The target is an NAD(P)-binding protein from Agaricomycetes.

Target sequence: MASPNLAIPSLFNVKGKIVLVTGGSSGIGKMIAGGFAQNGAKVYIASRKESQLKEAVAELSKDATGSVHYIVANVGVSTFL

Starting antibody Fv, with heavy and light chains each numbered sequentially: VH: QVQLVQSGAEVKKPGSSVKVSCKASGGTYDINVFSWVRQAPGQGLEWMGWILSVFGIPNYAQKFQGRVIITADESSNTAYMELNSLKSEDTAVYYCAKAMNSTGGDSINLYNPALDIWGQGTMVTVSS VL: DIVLTQTPLSLPVSLGDQASISCRSSQSVVDDDGNNYPHWYLQKPGQSPKLLIYKTSERASGVPDRFSGSGSGTDFTLKISRVEAEDLGVYFCSQVDSDYNVTFGAGTKLELK

The two are predicted to dock like this:
Amino acid sequence: MASPNLAIPSLFNVKGKIVLVTGGSSGIGKMIAGGFAQNGAKVYIASRKESQLKEAVAELSKDATGSVHYIVANVGVSTFL
Amino acid sequence: QVQLVQSGAEVKKPGSSVKVSCKASGGTYDINVFSWVRQAPGQGLEWMGWILSVFGIPNYAQKFQGRVIITADESSNTAYMELNSLKSEDTAVYYCAKAMNSTGGDSINLYNPALDIWGQGTMVTVSS
Amino acid sequence: DIVLTQTPLSLPVSLGDQASISCRSSQSVVDDDGNNYPHWYLQKPGQSPKLLIYKTSERASGVPDRFSGSGSGTDFTLKISRVEAEDLGVYFCSQVDSDYNVTFGAGTKLELK
């Protein structure tokens, strides 16, 4: 099976948008952050552990057409969105 | 170099409101946290809250919850602090301060905002 | 619910003295990576506070090496190896709790004699 295309159609274009993804250093949040970053968004991932955020930023930045940065925070998901 | 310039001194009556502005210049980063800290005459420093300005997300000290509104205008790089229902004990110098970003400037740690750039302060006097 | 207790509240010194200021936190606040986060500020008379030391021991830009910070757990110390006239003022420690609330100590006034 071919990998799914994560590019967003022109009606839902995130290029140039600033996006916050809570829990984006691992799991589903990291995949979502990667998707936005590969589609030209400036992505901030947020979690409690700076060391994990630094690793995730480095990994996600390899394929990004936008950018990936981090916020160290004790995030409840709904508090930031 | 980043500089924070605050609006001028104000004299207010009890029960009124004050809104202090804090304009950042000199090449701030895309992600910024601005804190508001006040100091009553002869007293120590009292934190009021901060704003993560790019997302418009404030955090308020419990003492000021319900009386303070902190906002930001990203287009003008300006943060605002509004304090309502003023009392004489609100007479103080009000500072804005910018949190230090992580190395490289593109990231920030909200657990540990060291306030590395301070505005000049705005004296707010509340009297009859 | 963090309380920062600074001692002493007033510290009279002669120029050239070594000075030591204590900040005790009611709770140990360590991030998930094990780092302690108290900061120190100096407010000179008539001026805004300025960041002096961050993350317990890191000197802010332009801060002379006669200033040093140390400590762990709940006990933190700022030392000045040789006090100069420009060092006079009020020293505040600060820390952040898990709800992002910033707390300042009451301050230590460093003053002559």
């Amino acid at each position: 099976m071919a990998s799914p295309n994560l590019a967003i159609p022109s009606l839902f274009n995130v290029k140039g948008k600033i996006v916050l993804v809570t829990g984006g250093s691992s799991g589903i949040g990291k995949m979502i952050a990667g998707g936005f970053a590969q589609n030209g968004a400036k992505v901030y991932i947020a979690s409690r552990k700076e060391s994990q955020l630094k690793e995730a930023v480095a990994e996600l930045s390899k394929d990004a057409t936008g950018s990936v940065h981090y916020i160290v925070a004790n995030v409840g998901v709904s508090t930031f969105l | 170099q980043v500089q924070l310039v605050q609006s001028g001194a104000e004299v207010k009556k009890p029960g009124s409101s004050v809104k202090v502005s804090c304009k950042a210049s000199g090449g701030t980063y895309d992600i910024n946290v601005f804190s508001w800290v006040r100091q009553a005459p002869g007293q120590g420093l009292e934190w009021m809250g901060w704003i993560l300005s790019v997302f418009g997300i404030p955090n308020y000290a419990q003492k000021f919850q319900g009386r303070v509104i902190i906002t930001a205008d990203e287009s003008s790089n300006t943060a605002y602090m509004e304090l309502n229902s003023l009392k004489s004990e609100d007479t103080a110098v009000y500072y804005c301060a910018k949190a230090m970003n992580s190395t490289g400037g593109d990231s920030i740690n909200l657990y540990n905002p060291a306030l590395d750039i301070w505005g000049q302060g705005t004296m707010v006097t509340v009297s009859s | 619910d963090i309380v920062l207790t600074q001692t002493p509240l007033s510290l009279p010194v002669s120029l050239g003295d070594q000075a030591s200021i204590s900040c005790r936190s009611s709770q140990s606040v360590v991030d998930d990576d094990g780092n302690n986060y108290p900061h120190w500020y100096l407010q000179k008379p008539g001026q805004s506070p300025k960041l002096l030391i961050y993350k317990t021991s890191e000197r802010a830009s332009g801060v002379p090496d006669r200033f040093s910070g140390s400590g762990s757990g709940t006990d933190f110390t700022l030392k000045i190896s040789r006090v100069e006239a420009e060092d006079l003022g009020v020293y505040f420690c600060s820390q952040v709790d898990s709800d992002y609330n910033v707390t300042f100590g009451a301050g230590t006034k460093l003053e002559l004699k």

All structures and outcomes described here are computed predictions that have not been checked by experiment.

The first step is heavy L52D, and predicted binding is reduced. The leucine rests against target F80, while the aspartate finds no lasting partner. A charged group is probably a poor neighbor for that aromatic ring. Elsewhere, heavy V54 picks up target Y44 and light D33 loses touch with target K49. The starting design remains the parent sequence.

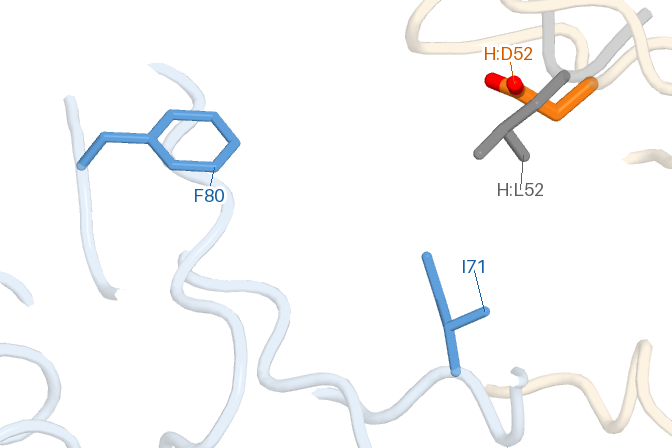
Heavy L52D near target I71 and F80, with the old side chain in gray, the new one in orange and target residues in blue. The close-ups each come from a single predicted structure, whose polar contacts are dashed; some don't hold up in repeat predictions, and the text doesn't count them.

With heavy I31L, predicted affinity rises. Both side chains lie against target Y44 and I71, so the difference may be one of shape, since leucine branches farther from the backbone than isoleucine does. Heavy D106 also gains contact with target Y44 and a salt bridge to target K42, which could contribute. Heavy L31 becomes part of the parent sequence.

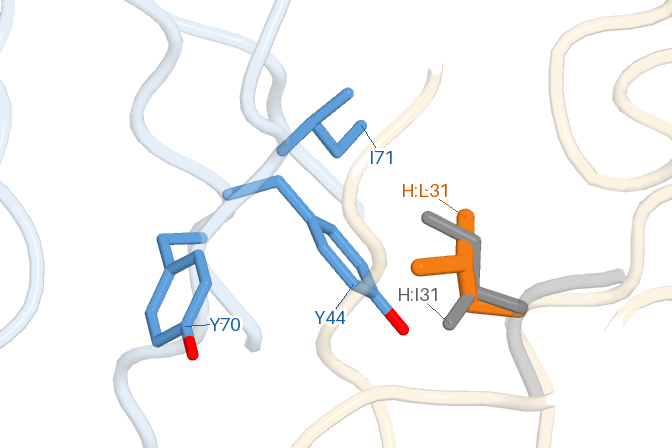
Heavy I31L with target Y44, Y70 and I71.

Next, heavy L31Y is paired with light D33M, and computed binding goes down sharply. The tyrosine does not keep leucine's hold on target Y44 and I71, perhaps because it is too large for the spot. The methionine gives up aspartate's hydrogen bonds to target S51 and to the backbone of target E50 and S51. Either loss could be responsible, and neither change is kept.

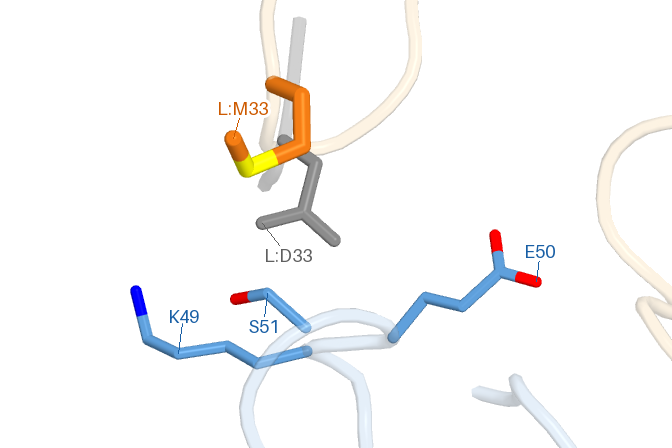
Light D33M beside target K49, E50 and S51.

Heavy D106G lowers predicted affinity. The aspartate, in CDR-H3, forms a salt bridge with target K42 and leans on target Y44 and H69. Glycine has no side chain to reach the lysine and only grazes the other two. Light D31 no longer sits near the like charge of target E50, but any relief this brings appears too small to compensate.

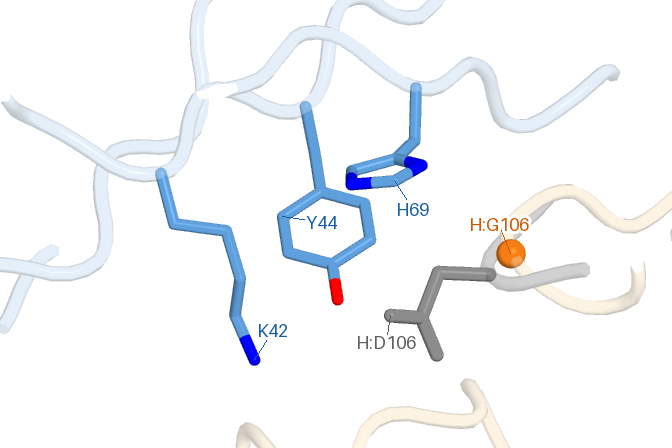
Heavy D106G with target K42, Y44 and H69.

At the same position, heavy D106T is inferior to the parent sequence by the score. Threonine touches target H69 and hydrogen bonds to it, but the contacts with target K42 and Y44 are gone. A short, neutral polar group seems unable to replace a negative charge beside the lysine. The aspartate stays.

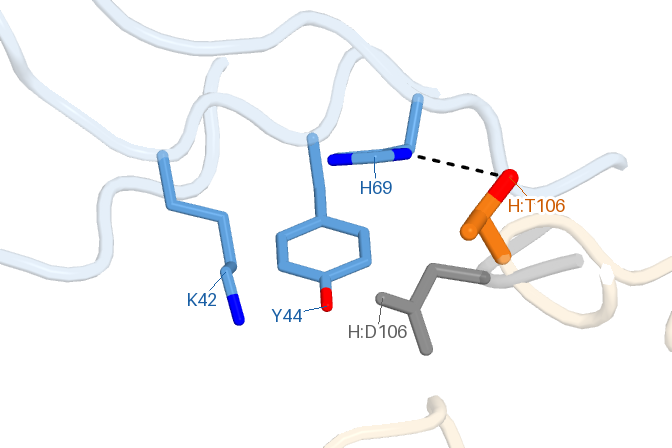
Heavy D106T with target K42, Y44 and H69.

The next step, heavy Y29S/L52I, improves predicted binding. Position 29, in CDR-H1, has no stable contact with the target as either tyrosine or serine. At position 52, leucine by now only brushes target I71, and isoleucine makes no consistent contact, though unlike the earlier aspartate it keeps the site hydrophobic. The contacts do not explain the gain, and both changes pass into the parent sequence.

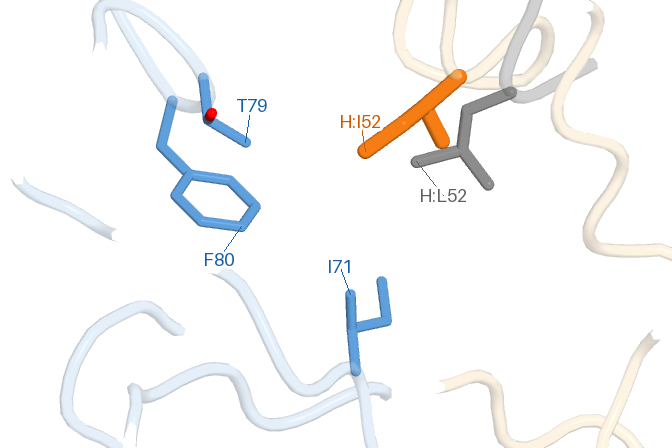
Heavy L52I near target I71, T79 and F80.

Predicted affinity is much lower with heavy S107I/Y111W. The serine hydrogen bonds to the backbone of target Y70, whereas isoleucine still touches that residue but has no hydroxyl to offer. At position 111, tyrosine and tryptophan alike just skim target V72. Heavy D30 and D106 also lose close packing with target K42, and heavy D106 with target Y44. The missing hydrogen bond is a plausible cause, although the bulkier tryptophan may share the blame. The pair is dropped.

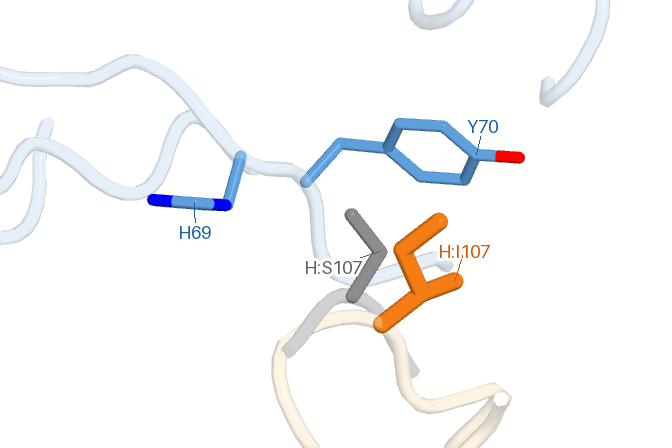
Heavy S107I beside target H69 and Y70.

Heavy G105T is combined with light D33E/Y100H, and computed binding goes up. Heavy position 105 has no steady partner before or after. Light D33 has only a faint contact with target S51 in the parent sequence, while the longer glutamate settles against it and hydrogen bonds to its side chain and backbone. Light Y100 lies against target N74; the histidine touches target A73 and hydrogen bonds to the backbone of target N74.

Heavy I52 now reaches target F80, and heavy Y111 gains target A73 and a hydrogen bond to the target N74 backbone, though heavy D106 packs less closely with target K42. The added polar contacts may account for the gain, but no single change can be credited. All three are carried forward.

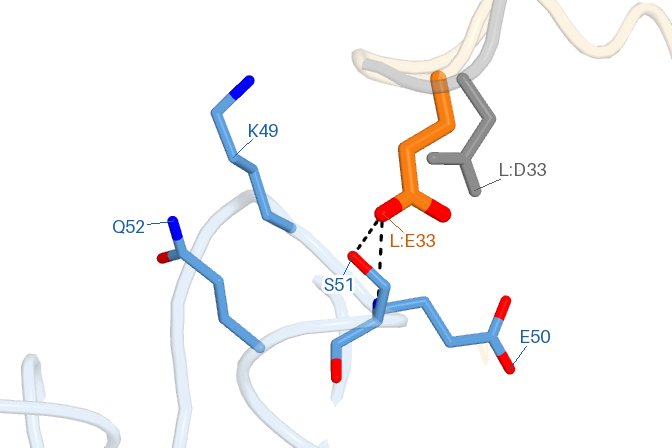
Light D33E with target K49, E50, S51 and Q52.

Heavy D116E with light V102I leaves predicted binding essentially unchanged. Each change adds one carbon while preserving the residue's character, and neither position engages the target before or after. The parent sequence stays as it is.

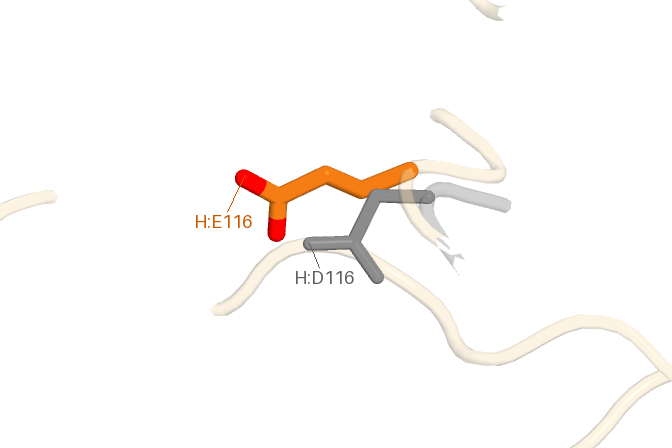
Heavy D116E, with no target residue close enough to be drawn.

With heavy G104E/D106G, predicted affinity falls. Position 104 makes no lasting contact as glycine or glutamate. Removing heavy D106 costs the salt bridge to target K42, a hydrogen bond to target Y44 and contact with target H69. The backbone of heavy T105 gains a hydrogen bond to target H69, but an acid two positions along the loop does not take over the aspartate's role. Both changes are discarded.

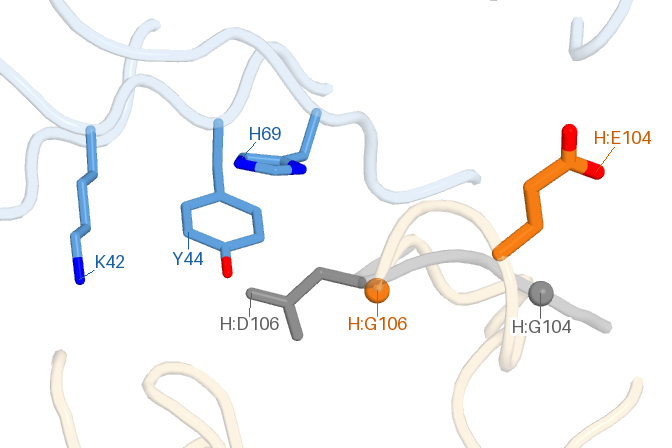
Heavy D106G and G104E with target K42, Y44 and H69.

Computed binding also goes down for heavy P58V/G104E with light D99S. Heavy P58 has a glancing contact with target T79, as light D99 does with target N74 and V77. Their replacements lose these, and heavy E104 again finds no partner. Such small losses explain little. Replacing a proline and a glycine may alter the loops' preferred shapes, but that is a guess. None of the three is retained.

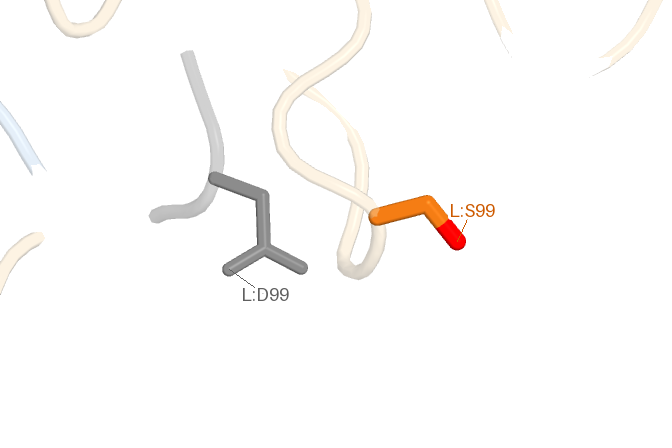
Light D99S, with the old binder laid onto the new pose and no target residue close enough to be drawn.

Heavy P58V/G104E/D106G likewise reduces predicted binding. The valine loses proline's slight contact with target T79, the glutamate remains unengaged, and the glycine gives up the bonds to target K42 and Y44. Heavy T105 again bonds to target H69 through its backbone. Since heavy D106G was unfavorable alone, it is a likely contributor here, and the parent sequence stands.

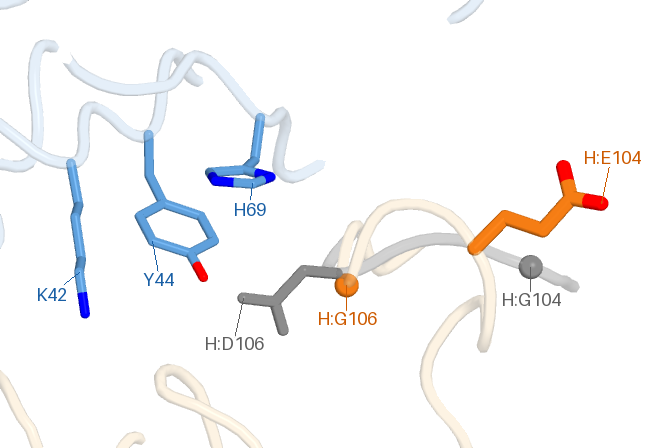
Heavy D106G and G104E beside target K42, Y44 and H69.

Light D99W gives about the same predicted affinity as the parent sequence. Where the aspartate only brushes target N74 and V77, the large indole ring rests on target V77. This edge of the interface seems to have room for bulk without rewarding it, and the change is not adopted.

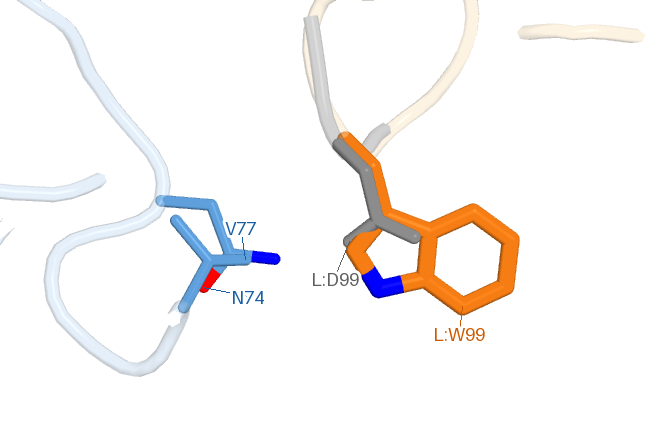
Light D99W with target N74 and V77.

Heavy N59D/S107L together with light D99M is far inferior by the score. The model cannot place this antibody on the target with confidence, so its contacts cannot be interpreted. In the parent sequence, heavy N59 and light D99 are marginal, near target T79 and target N74 and V77 respectively, while heavy S107 bonds to the target Y70 backbone. Leucine cannot make that side-chain bond, which makes it a suspect, though an unproven one. All three changes are set aside.

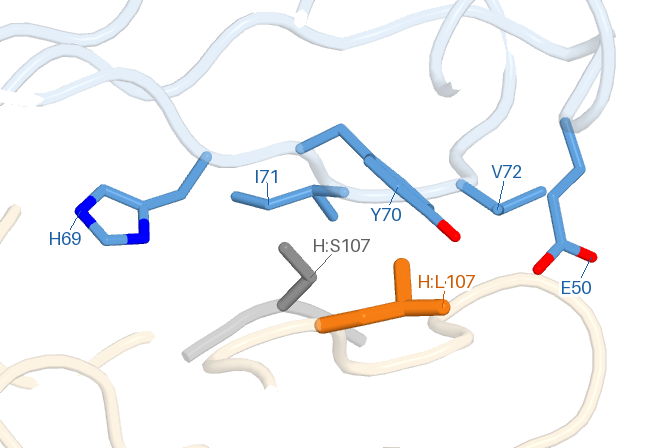
Heavy S107L with target E50, H69, Y70, I71 and V72.

Predicted affinity falls steeply with heavy F55W/S107M. The phenylalanine, in CDR-H2, covers target I18, V19, L20 and Y44. Tryptophan keeps these, extends to target I71 and F80, and hydrogen bonds to the target I18 backbone. Methionine, meanwhile, touches target Y70 without serine's hydrogen bond. Heavy I52 loses target F80, and the hydrogen bonds from heavy N109 to target E50 and from light S98 to target N74 disappear. The larger ring may crowd its neighbors, or the serine may again be missed. Despite tryptophan's wider reach, the pair is rejected.

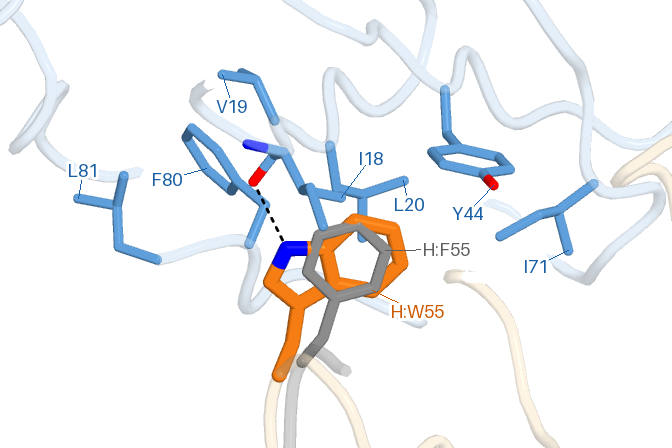
Heavy F55W among target I18, V19, L20, Y44, I71, F80 and L81.

For heavy Y111F with light E33D, predicted binding is effectively unchanged. Phenylalanine keeps the ring against target V72, A73 and N74 and adds target R48, while losing the hydrogen bond to the target N74 backbone. The aspartate preserves glutamate's hydrogen bonds to target S51 and adds one to the target E50 backbone. Unless the two effects cancel, the tyrosine hydroxyl looks dispensable and either acid will serve. The parent sequence is retained.

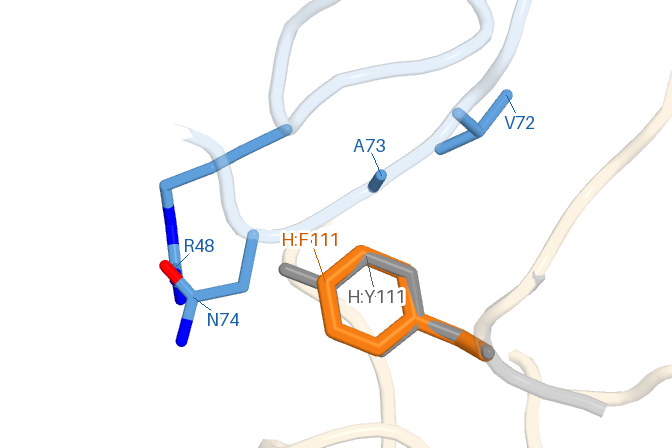
Heavy Y111F with target R48, V72, A73 and N74.

Heavy D30R/D106F makes computed binding go down a long way. Both aspartates form salt bridges with target K42, and both bridges are lost. The arginine, which shares the lysine's positive charge, has no stable contact and also gives up target I18. The phenylalanine keeps only target H69. Stripping the lysine of its acidic partners probably drives the drop, and neither change is kept.

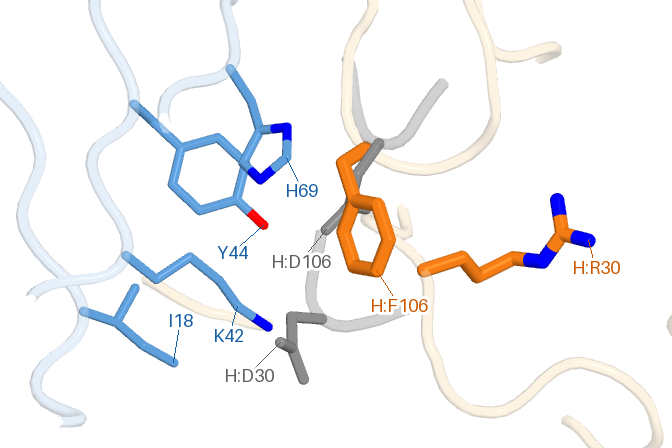
Heavy D106F and D30R with target I18, K42, Y44 and H69.

With heavy L31V and light H100G, predicted affinity is far lower. The shorter valine still touches target Y44 but no longer reaches target I71. Glycine loses histidine's contact with target A73 and its hydrogen bond to the target N74 backbone. Heavy D30 and I52 also let go of target I18 and F80 respectively, and heavy I57 shifts from target T79 to L81. Trimming side chains at separate parts of the interface seems to loosen the fit, and the pair is dropped.

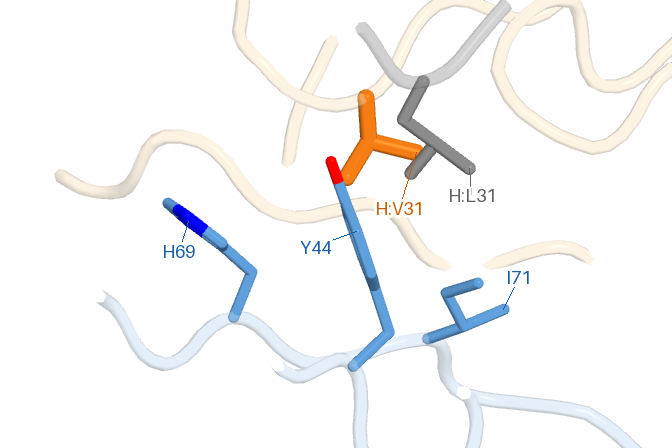
Heavy L31V with target Y44, H69 and I71.

The best design overall carries heavy Y29S/I31L/L52I/G105T and light D33E/Y100H. Its predicted binding is much improved over the start, and its interface is modelled with confidence.

Final sequence: VH: QVQLVQSGAEVKKPGSSVKVSCKASGGTSDLNVFSWVRQAPGQGLEWMGWIISVFGIPNYAQKFQGRVIITADESSNTAYMELNSLKSEDTAVYYCAKAMNSTGTDSINLYNPALDIWGQGTMVTVSS VL: DIVLTQTPLSLPVSLGDQASISCRSSQSVVDDEGNNYPHWYLQKPGQSPKLLIYKTSERASGVPDRFSGSGSGTDFTLKISRVEAEDLGVYFCSQVDSDHNVTFGAGTKLELK

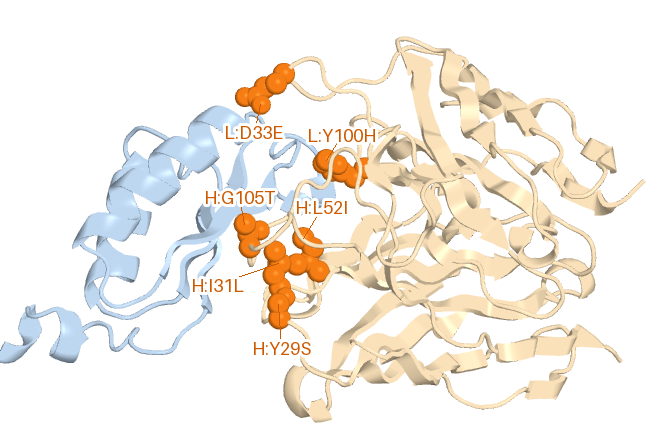
The whole final complex, with the target in pale blue, the binder in pale orange and side chains that differ from the start as orange spheres.

The predictions favor a binder whose CDR-H3 runs along the target's strand, with heavy I108 and L110 forming backbone hydrogen bonds to target Y70 and V72. Beside them, heavy 107 seems to need a small hydrogen-bonding residue such as serine. Every design with a larger hydrophobic residue there fares much worse, although each carries other changes too. Target K42 calls for negative charge, supplied by heavy D30 and D106, and the evidence is clearest for heavy D106, where glycine and threonine each lower predicted affinity alone.

The target surface formed by I18, L20, Y44, I71 and F80 is best met by well-fitted hydrophobic side chains: leucine at heavy 31, isoleucine at heavy 52 and phenylalanine at heavy 55. Around target A73 and N74, the favored design places an aromatic ring at heavy 111 and histidine at light 100. Acids at light 32 and 33 pair with target R48 and hydrogen bond to target S51, respectively.

The predictions argue against an acid at heavy 52 and against removing the acids around target K42, and, less directly, against much larger or smaller side chains at heavy 31. They also give no reason to add bulk just to touch more of the target.